The binder covered a mostly helical surface of a DUF4864 domain-containing protein from Alphaproteobacteria, a hydrophobic patch bordered by a strand and rimmed with polar side chains.

Target sequence: MIRLIAVFFLSMSTLLFADEKADIQSTISDQLRAFASDNFIEAFTHASPGIKDIFGTVENFSNMVKKGYPMVWRYNNFEFLNLEETPQGYSQIVRITDQNDKLFLLKYFMKNVAGIWKISGVSIIETSDFSA

Starting 74-residue minibinder: EEEFLDLLGEVDPEMAEEQRRLRRAAKEIGDREEKARILRELWRRLYAEVSDPSERSARLVRLLFSILIEIFDQ

Computed backbone of the complex, before any changes:
């Protein structure tokens, strides 16, 4: 009886954490909306401690984003696609339509830091890598 | 990474060599705060070089971003 109760609570705990998708997508959407409104202080809060330590200031971080990832700064639309578990957390594919109607597929690397999902990296998925 | 250094070397081979040396030095640093300082210097030097809004400059920034995270998180 006690062993059955322990297994049940473990299963219930797993089910309670199964909705990481909503929390992950909320972190990403909050950062994207912060970028779009030039609220780089808030956008920086969604970055992982590692990213914060590397860039040091909101200004350095925002300069990187504007130069390397302008589609997350100035966009018309974004859509959440596949979510996959990784050894460090999750990766979330986000499709972004920029203001010239160009489509980008971005892979957001997500890490849980003290119960809060943070963005630990972003890469653009290059679909033409094999067409050389 | 090799793609970053190849791409940077096409426009500034001296900076590509400097980036390679600083990256190697950062990998051997154990102190977290000192490692972050070196990686931030790599960023600052690239940002100063890529002032134009070209796709090449954007790609260099993205490649360096991935490299910095990889080195810092290992």
């Amino acid at each position: 009886m006690i062993r059955l109760i322990a297994v049940f609570f473990l299963s219930m705990s797993t089910l309670l954490f199964a909705d990481e998708k909503a929390d992950i997508q909320s972190t990403i959407s909050d950062q994207l909306r912060a970028f779009a409104s030039d609220n780089f202080i808030e956008a920086f809060t969604h970055a992982s401690p590692g990213i914060k330590d590397i860039f040091g200031t909101v200004e350095n971080f925002s300069n990187m984003v504007k130069k390397g990832y302008p589609m997350v700064w100035r966009y018309n639309n974004f859509e959440f696609l596949n979510l996959e578990e990784t050894p460090q957390g999750y990766s979330q594919i986000v499709r972004i339509t920029d203001q010239n109607d160009k489509l980008f597929l971005l892979k957001y690397f997500m890490k849980n830091v003290a119960g809060i999902w943070k963005i630990s990296g972003v890469s653009i998925i290059e679909t033409s890598d094999f067409s050389a | 990474e090799e793609e970053f250094l190849d791409l940077l070397g096409e426009v500034d081979p001296e900076m590509a060599e400097e980036q390679r040396r600083l990256r190697r030095a950062a990998k051997e640093i154990g102190d977290r705060e000192e490692k972050a300082r070196i990686l931030r210097e790599l960023w600052r030097r690239l940002y100063a070089e890529v002032s134009d809004p070209s796709e090449r400059s954007a790609r260099l920034v993205r490649l360096l971003f991935s490299i910095l995270i990889e080195i810092f998180d290992q």

The binder's third and fourth helices lay across target Ile51, Ile54, Phe55 and Met64, and the loop between them met target Lys67. All structures and outcomes here are a model's predictions, plausible but untested by experiment. Each candidate carried substitutions in the parent sequence, the best binder up to that point.

## Candidate 1: Ala36Leu

Binder Ala36 rested against target Asp53. When leucine was introduced, the predicted complex was much weaker. Leu36 still touched Asp53, and binder Tyr47 gained a hydrogen bond to target Asn63, but binder Arg40 lost its bond to the backbone of target Ile54. The extra bulk may have displaced the helix.

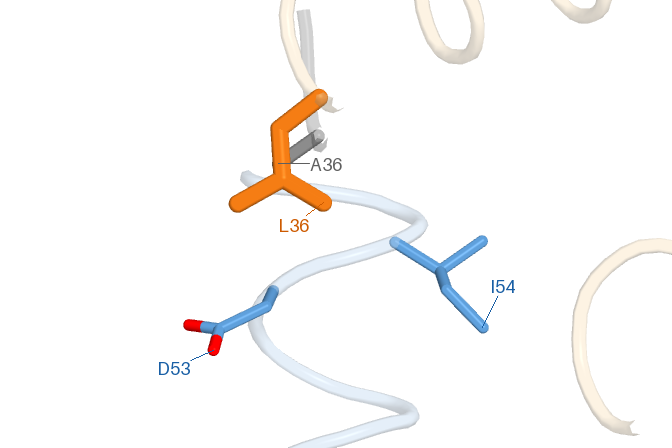
Ala36Leu beside target Asp53 and Ile54, with the old side chain gray, the new one orange and target residues blue. Only one of the repeated predictions is pictured each time, with dashes for its possible hydrogen bonds; the text counts only contacts that most of the models share.

## Candidate 2: Ala36Lys and Phe65Leu

Ala36 changed again, along with Phe65, which nestled among target Ile51, Phe55, Met64, Tyr69 and Gly121. With both substitutions, the computed affinity fell sharply. Lys36 found no stable partner, and Leu65 reached only Phe55 and Met64. Leucine probably underfilled the pocket, though either change could have been responsible.

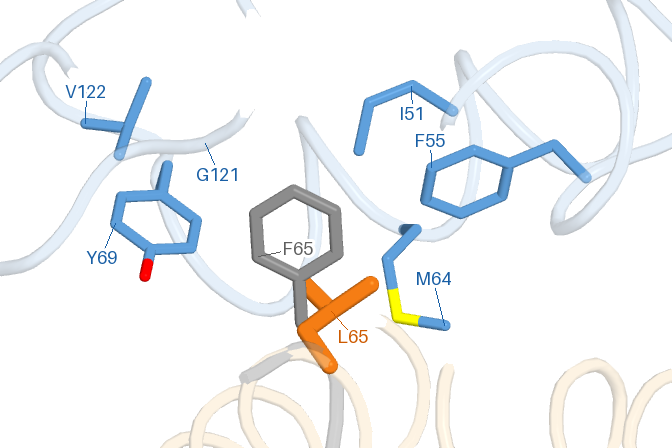
Phe65Leu among target Ile51, Phe55, Met64 and Tyr69.

## Candidate 3: Tyr47Ser and Ile69Val

Tyr47 lay against target Asn63, and Ile69 against target Ile51. Next to the parent sequence, this variant was predicted to bind far worse. Ser47 made a backbone hydrogen bond to target Lys67, while binder Ser51 and Asp52 lost theirs, and Val69 shifted to target Ile54. Both smaller side chains may have loosened the fit.

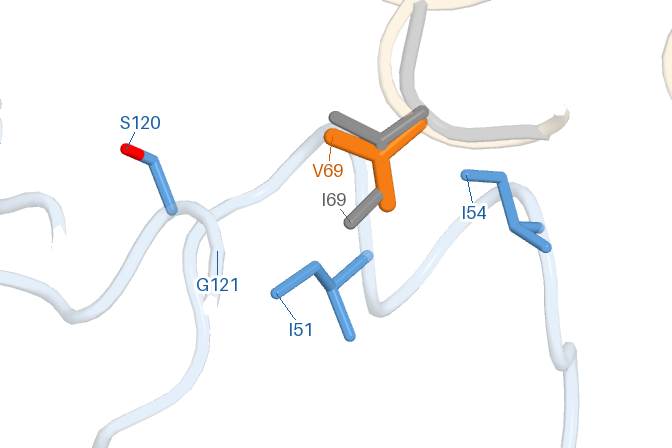
Ile69Val near target Ile51 and Ile54.

## Candidate 4: Ile69Arg

Ile69, the neighbour of target Ile51, now changed alone. Once arginine was in place, the modelled binder held much more loosely. Arg69 reached target Phe109 and Gly121 instead, and binder Arg40 again lost its hydrogen bond to target Ile54. A long, charged side chain apparently suited this hydrophobic spot poorly.

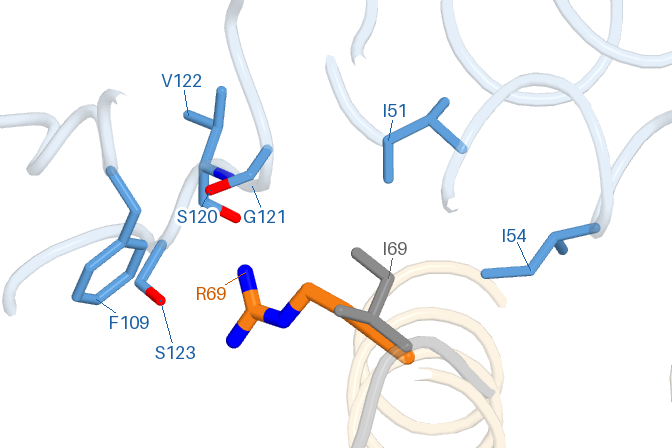
Ile69Arg with target Ile51, Phe109 and Gly121.

## Candidate 5: Arg32Tyr and Ser51Gln

Arg32 formed a salt bridge with target Asp53, and the backbone of Ser51 hydrogen-bonded to target Lys67. For this variant, the predicted affinity declined steeply. The binder could not be placed reliably, so no contacts could explain the loss.

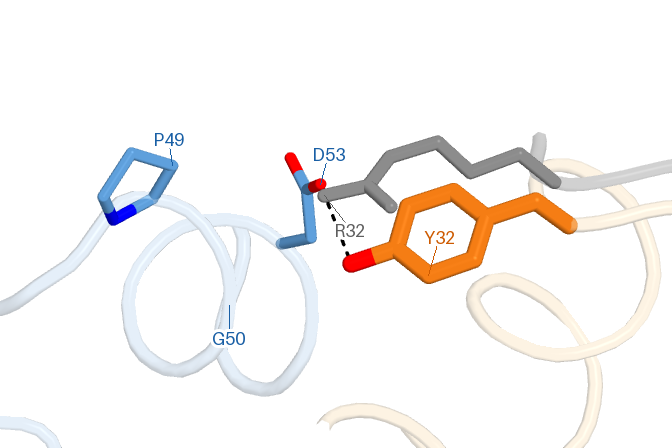
Arg32Tyr near target Pro49, Gly50 and Asp53.

## Candidate 6: Arg44Glu and Phe72Ile

Arg44 had no lasting contact, while Phe72 covered target Gly50, Asp53 and Ile54. When both substitutions were introduced, the modelled complex was tighter, and this became the parent sequence. Glu44 hydrogen-bonded to target Asn60, and Ile72 kept Gly50 and Ile54 while leaving Asp53. The new bond, a neater hydrophobic fit or both could have helped.

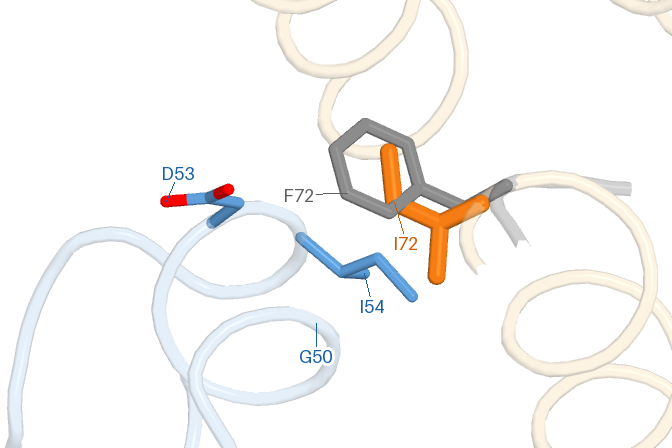
Phe72Ile beside target Gly50, Asp53 and Ile54.

## Candidate 7: Glu1Met and Arg32Tyr

Glu1 lay away from the interface, and Arg32 paired with target Asp53. With these substitutions, the expected affinity stayed about where it was, and the parent sequence was retained. Met1 made no steady contact. Tyr32 leaned on Asp53 and hydrogen-bonded to it, perhaps partly replacing the salt bridge.

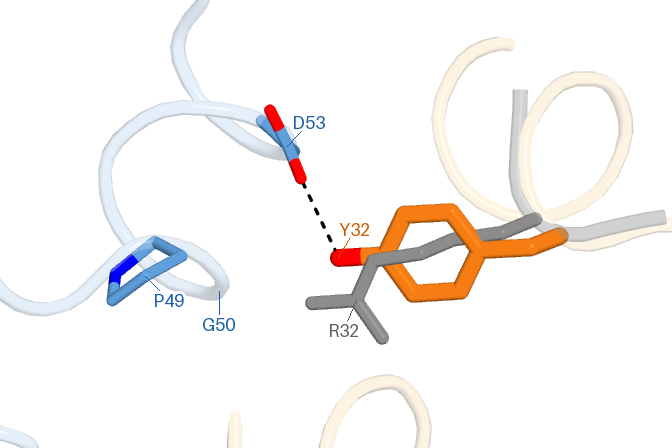
Arg32Tyr with target Pro49, Gly50 and Asp53.

## Candidate 8: Ile29Glu and Ser51Gln

Ile29 sat in a loop with no regular target partner, while Ser51 adjoined target Lys67. Compared with the parent sequence, the variant was computed to bind far worse. Its position on the target was uncertain, leaving the cause unresolved.

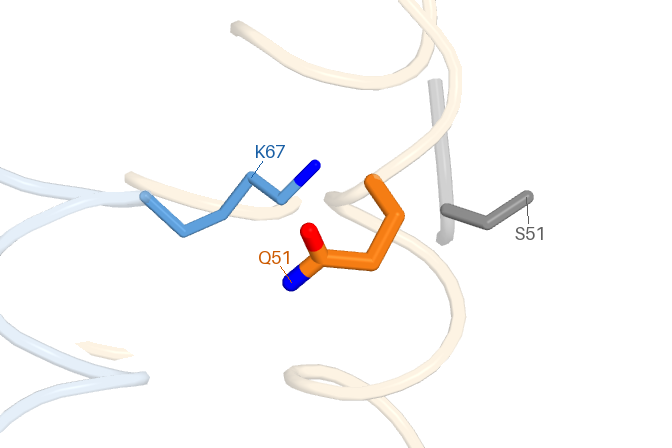
Ser51Gln near target Lys67, with the variant laid onto the earlier design's pose.

## Candidate 9: Glu1Met

Glu1, out of the target's reach, was replaced alone. Once it was methionine, the binder was predicted to hold more tightly, and the substitution was carried forward. Met1 did not engage the target either, so contacts did not explain the gain. In hindsight, Arg32Tyr had probably cancelled this benefit in candidate 7.

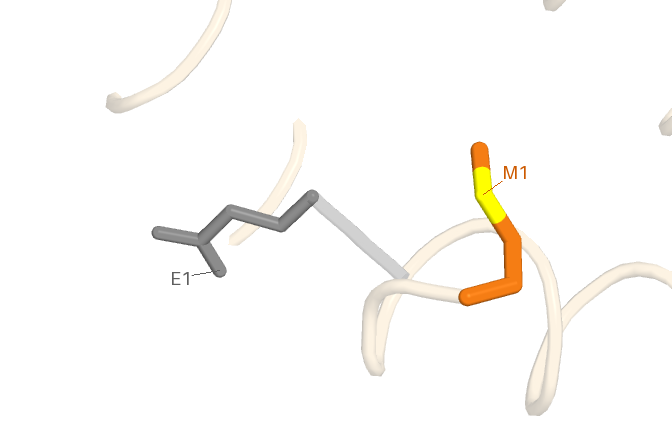
Glu1Met, with the old binder laid onto the new pose and no target residue close enough to draw.

## Candidate 10: Glu44Arg and Ile72Phe

Glu44, bonded to target Asn60, and Ile72, against target Gly50 and Ile54, reverted to their starting residues. For this variant, the computed affinity declined greatly. The Asn60 bond vanished, Phe72 touched target Asp53 again, and a salt bridge that had formed between binder Arg59 and target Glu126 was lost. This supported candidate 6 without separating its substitutions.

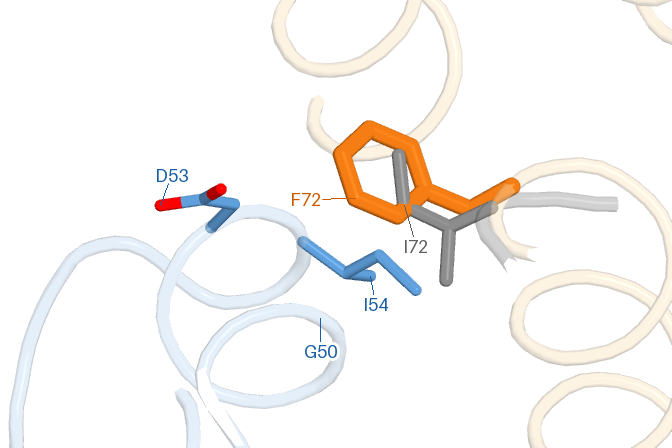
Ile72Phe beside target Gly50, Asp53 and Ile54.

## Candidate 11: Glu44Phe and Val61Met

Glu44 engaged target Asn60, and Val61 fitted against target Met64, Lys67 and Gly68. When both were replaced, the predicted complex was weaker. Phe44 found no partner, Met61 kept only Lys67, and binder Trp43 lost touch with target Asn60 and Asn63. Phenylalanine could not supply the hydrogen bond, and methionine may have been too long for valine's niche.

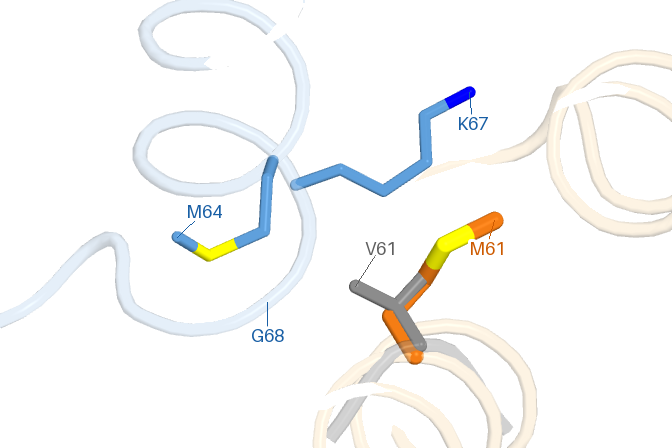
Val61Met with target Met64, Lys67 and Gly68.

## Candidate 12: Trp43Tyr and Arg62Ser

Trp43 spanned target Phe55, Asn60, Asn63 and Met64. Arg62 bonded to the backbone of target Gly68 and lay along target Tyr69 and Ile124. With the two substitutions, the modelled affinity fell a long way. Tyr43 bonded to the Met64 backbone but lost both asparagines, and Ser62 lost Ile124 and the Gly68 bond. Reduced coverage presumably outweighed a new salt bridge from binder Glu55 to target Lys102.

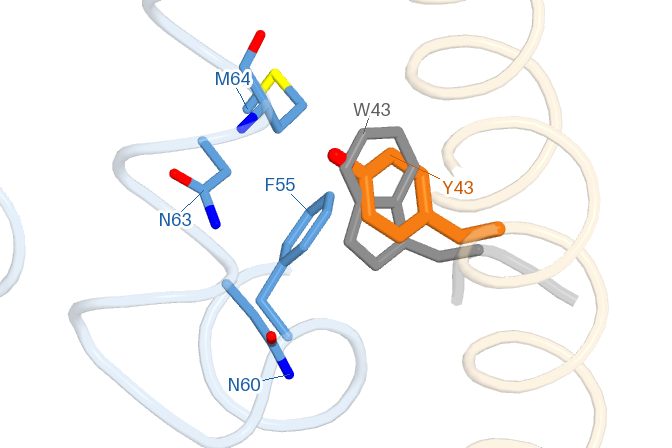
Trp43Tyr among target Phe55, Asn60, Asn63 and Met64.

## Candidate 13: Glu44Thr and Ser51Trp

Glu44 held target Asn60, while Ser51 by now only grazed target Lys67. Next to the parent sequence, this variant was expected to bind much worse. Thr44 lost Asn60, probably for lack of reach. The Trp51 backbone bonded to Lys67, but that of binder Val50 let go, suggesting a shifted loop.

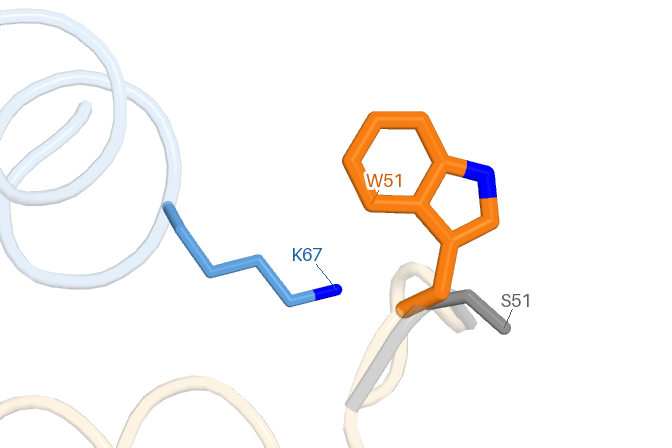
Ser51Trp beside target Lys67.

## Candidate 14: Glu49Val and Ser51Gln

Glu49 had no persistent contact, and Ser51 just brushed target Lys67. Once both were changed, the modelled binder gripped more tightly and became the parent sequence. Val49 stayed off the target, while Gln51 made a backbone hydrogen bond to Lys67 without costing Val50 its own. The loop may have been better seated, but Ser51Gln had also appeared in two heavy losses, so its effect probably depended on the surrounding sequence.

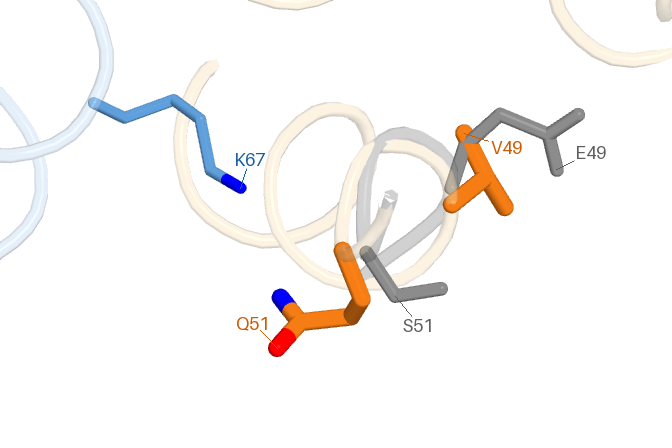
Ser51Gln and Glu49Val with target Lys67.

## Candidate 15: Leu39Ile and Val61Met

Leu39 touched target Ile54, and Val61 met target Met64, Lys67 and Gly68. For this variant, the predicted affinity declined. Ile39 kept its contact, but Met61 again retained only Lys67, and binder Arg40 and Val50 lost hydrogen bonds. The repeated pattern pointed to methionine, although it was never tried alone.

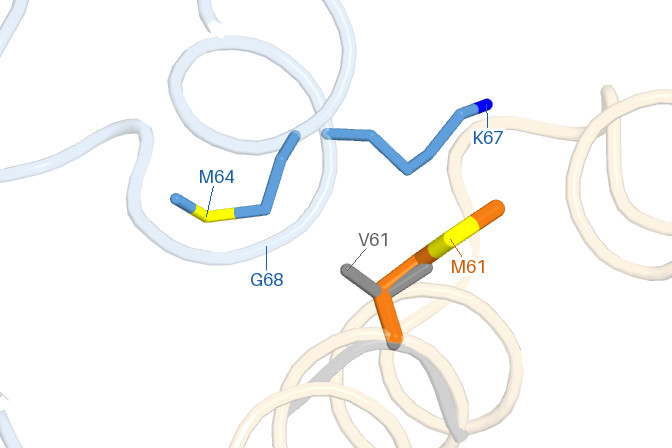
Val61Met near target Met64, Lys67 and Gly68.

## Candidate 16: Val50Asp and Ile72Val

The Val50 backbone bonded to target Lys67, and Ile72 sat on target Gly50 and Ile54. When these substitutions were introduced, the computed complex was much weaker. Val72 kept both neighbours and Asp50 added a salt bridge to Lys67, yet binder Gln51 lost its bond to that lysine and binder Arg59 parted from target Glu126. The new charge may have rearranged the loop.

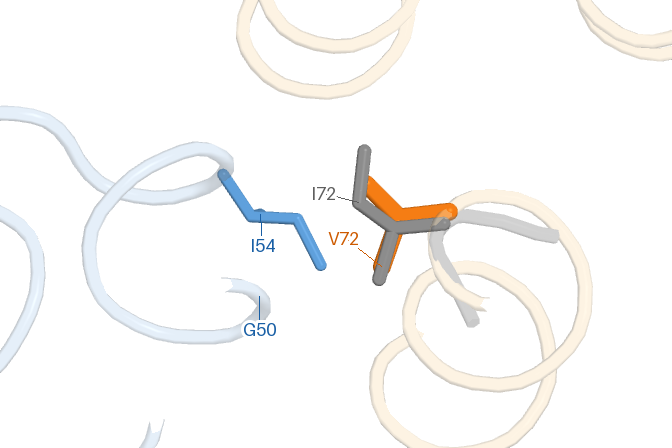
Ile72Val beside target Gly50 and Ile54.

## The resulting design

Candidate 14 was the best overall, carrying Glu1Met, Arg44Glu, Glu49Val, Ser51Gln and Phe72Ile. It was predicted to bind far better than the starting design, with a confidently modelled interface.

Final sequence: MEEFLDLLGEVDPEMAEEQRRLRRAAKEIGDREEKARILRELWERLYAVVQDPSERSARLVRLLFSILIEIIDQ

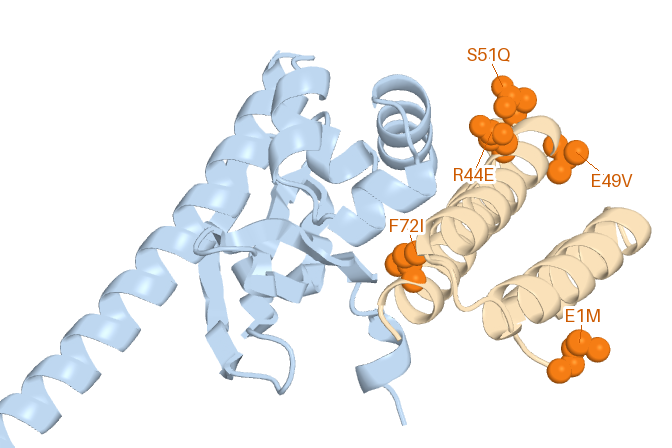
The final complex, with the target pale blue, the binder pale orange and side chains that differ from the start as orange spheres.

The predictions favored large aromatics at binder positions 43 and 65 over target Phe55 and Met64, flanked by branched hydrophobic residues at Leu39, Val61, Ile69 and Ile72, with a small alanine at 36. Around the rim, they favored binder Arg32 facing target Asp53, Glu44 facing target Asn60 and Arg59 facing target Glu126, with binder Arg40 and Arg62 bonding to the target backbone. The backbone of binder residues 50 to 52 cradled target Lys67.

They disfavored bulk at binder position 36 and arginine at 69. Less certainly, because the changes came in pairs, they disfavored shrinking Trp43, Tyr47, Arg62 or Phe65, lengthening Val61, replacing Glu44, and gaining a salt bridge at the expense of existing contacts.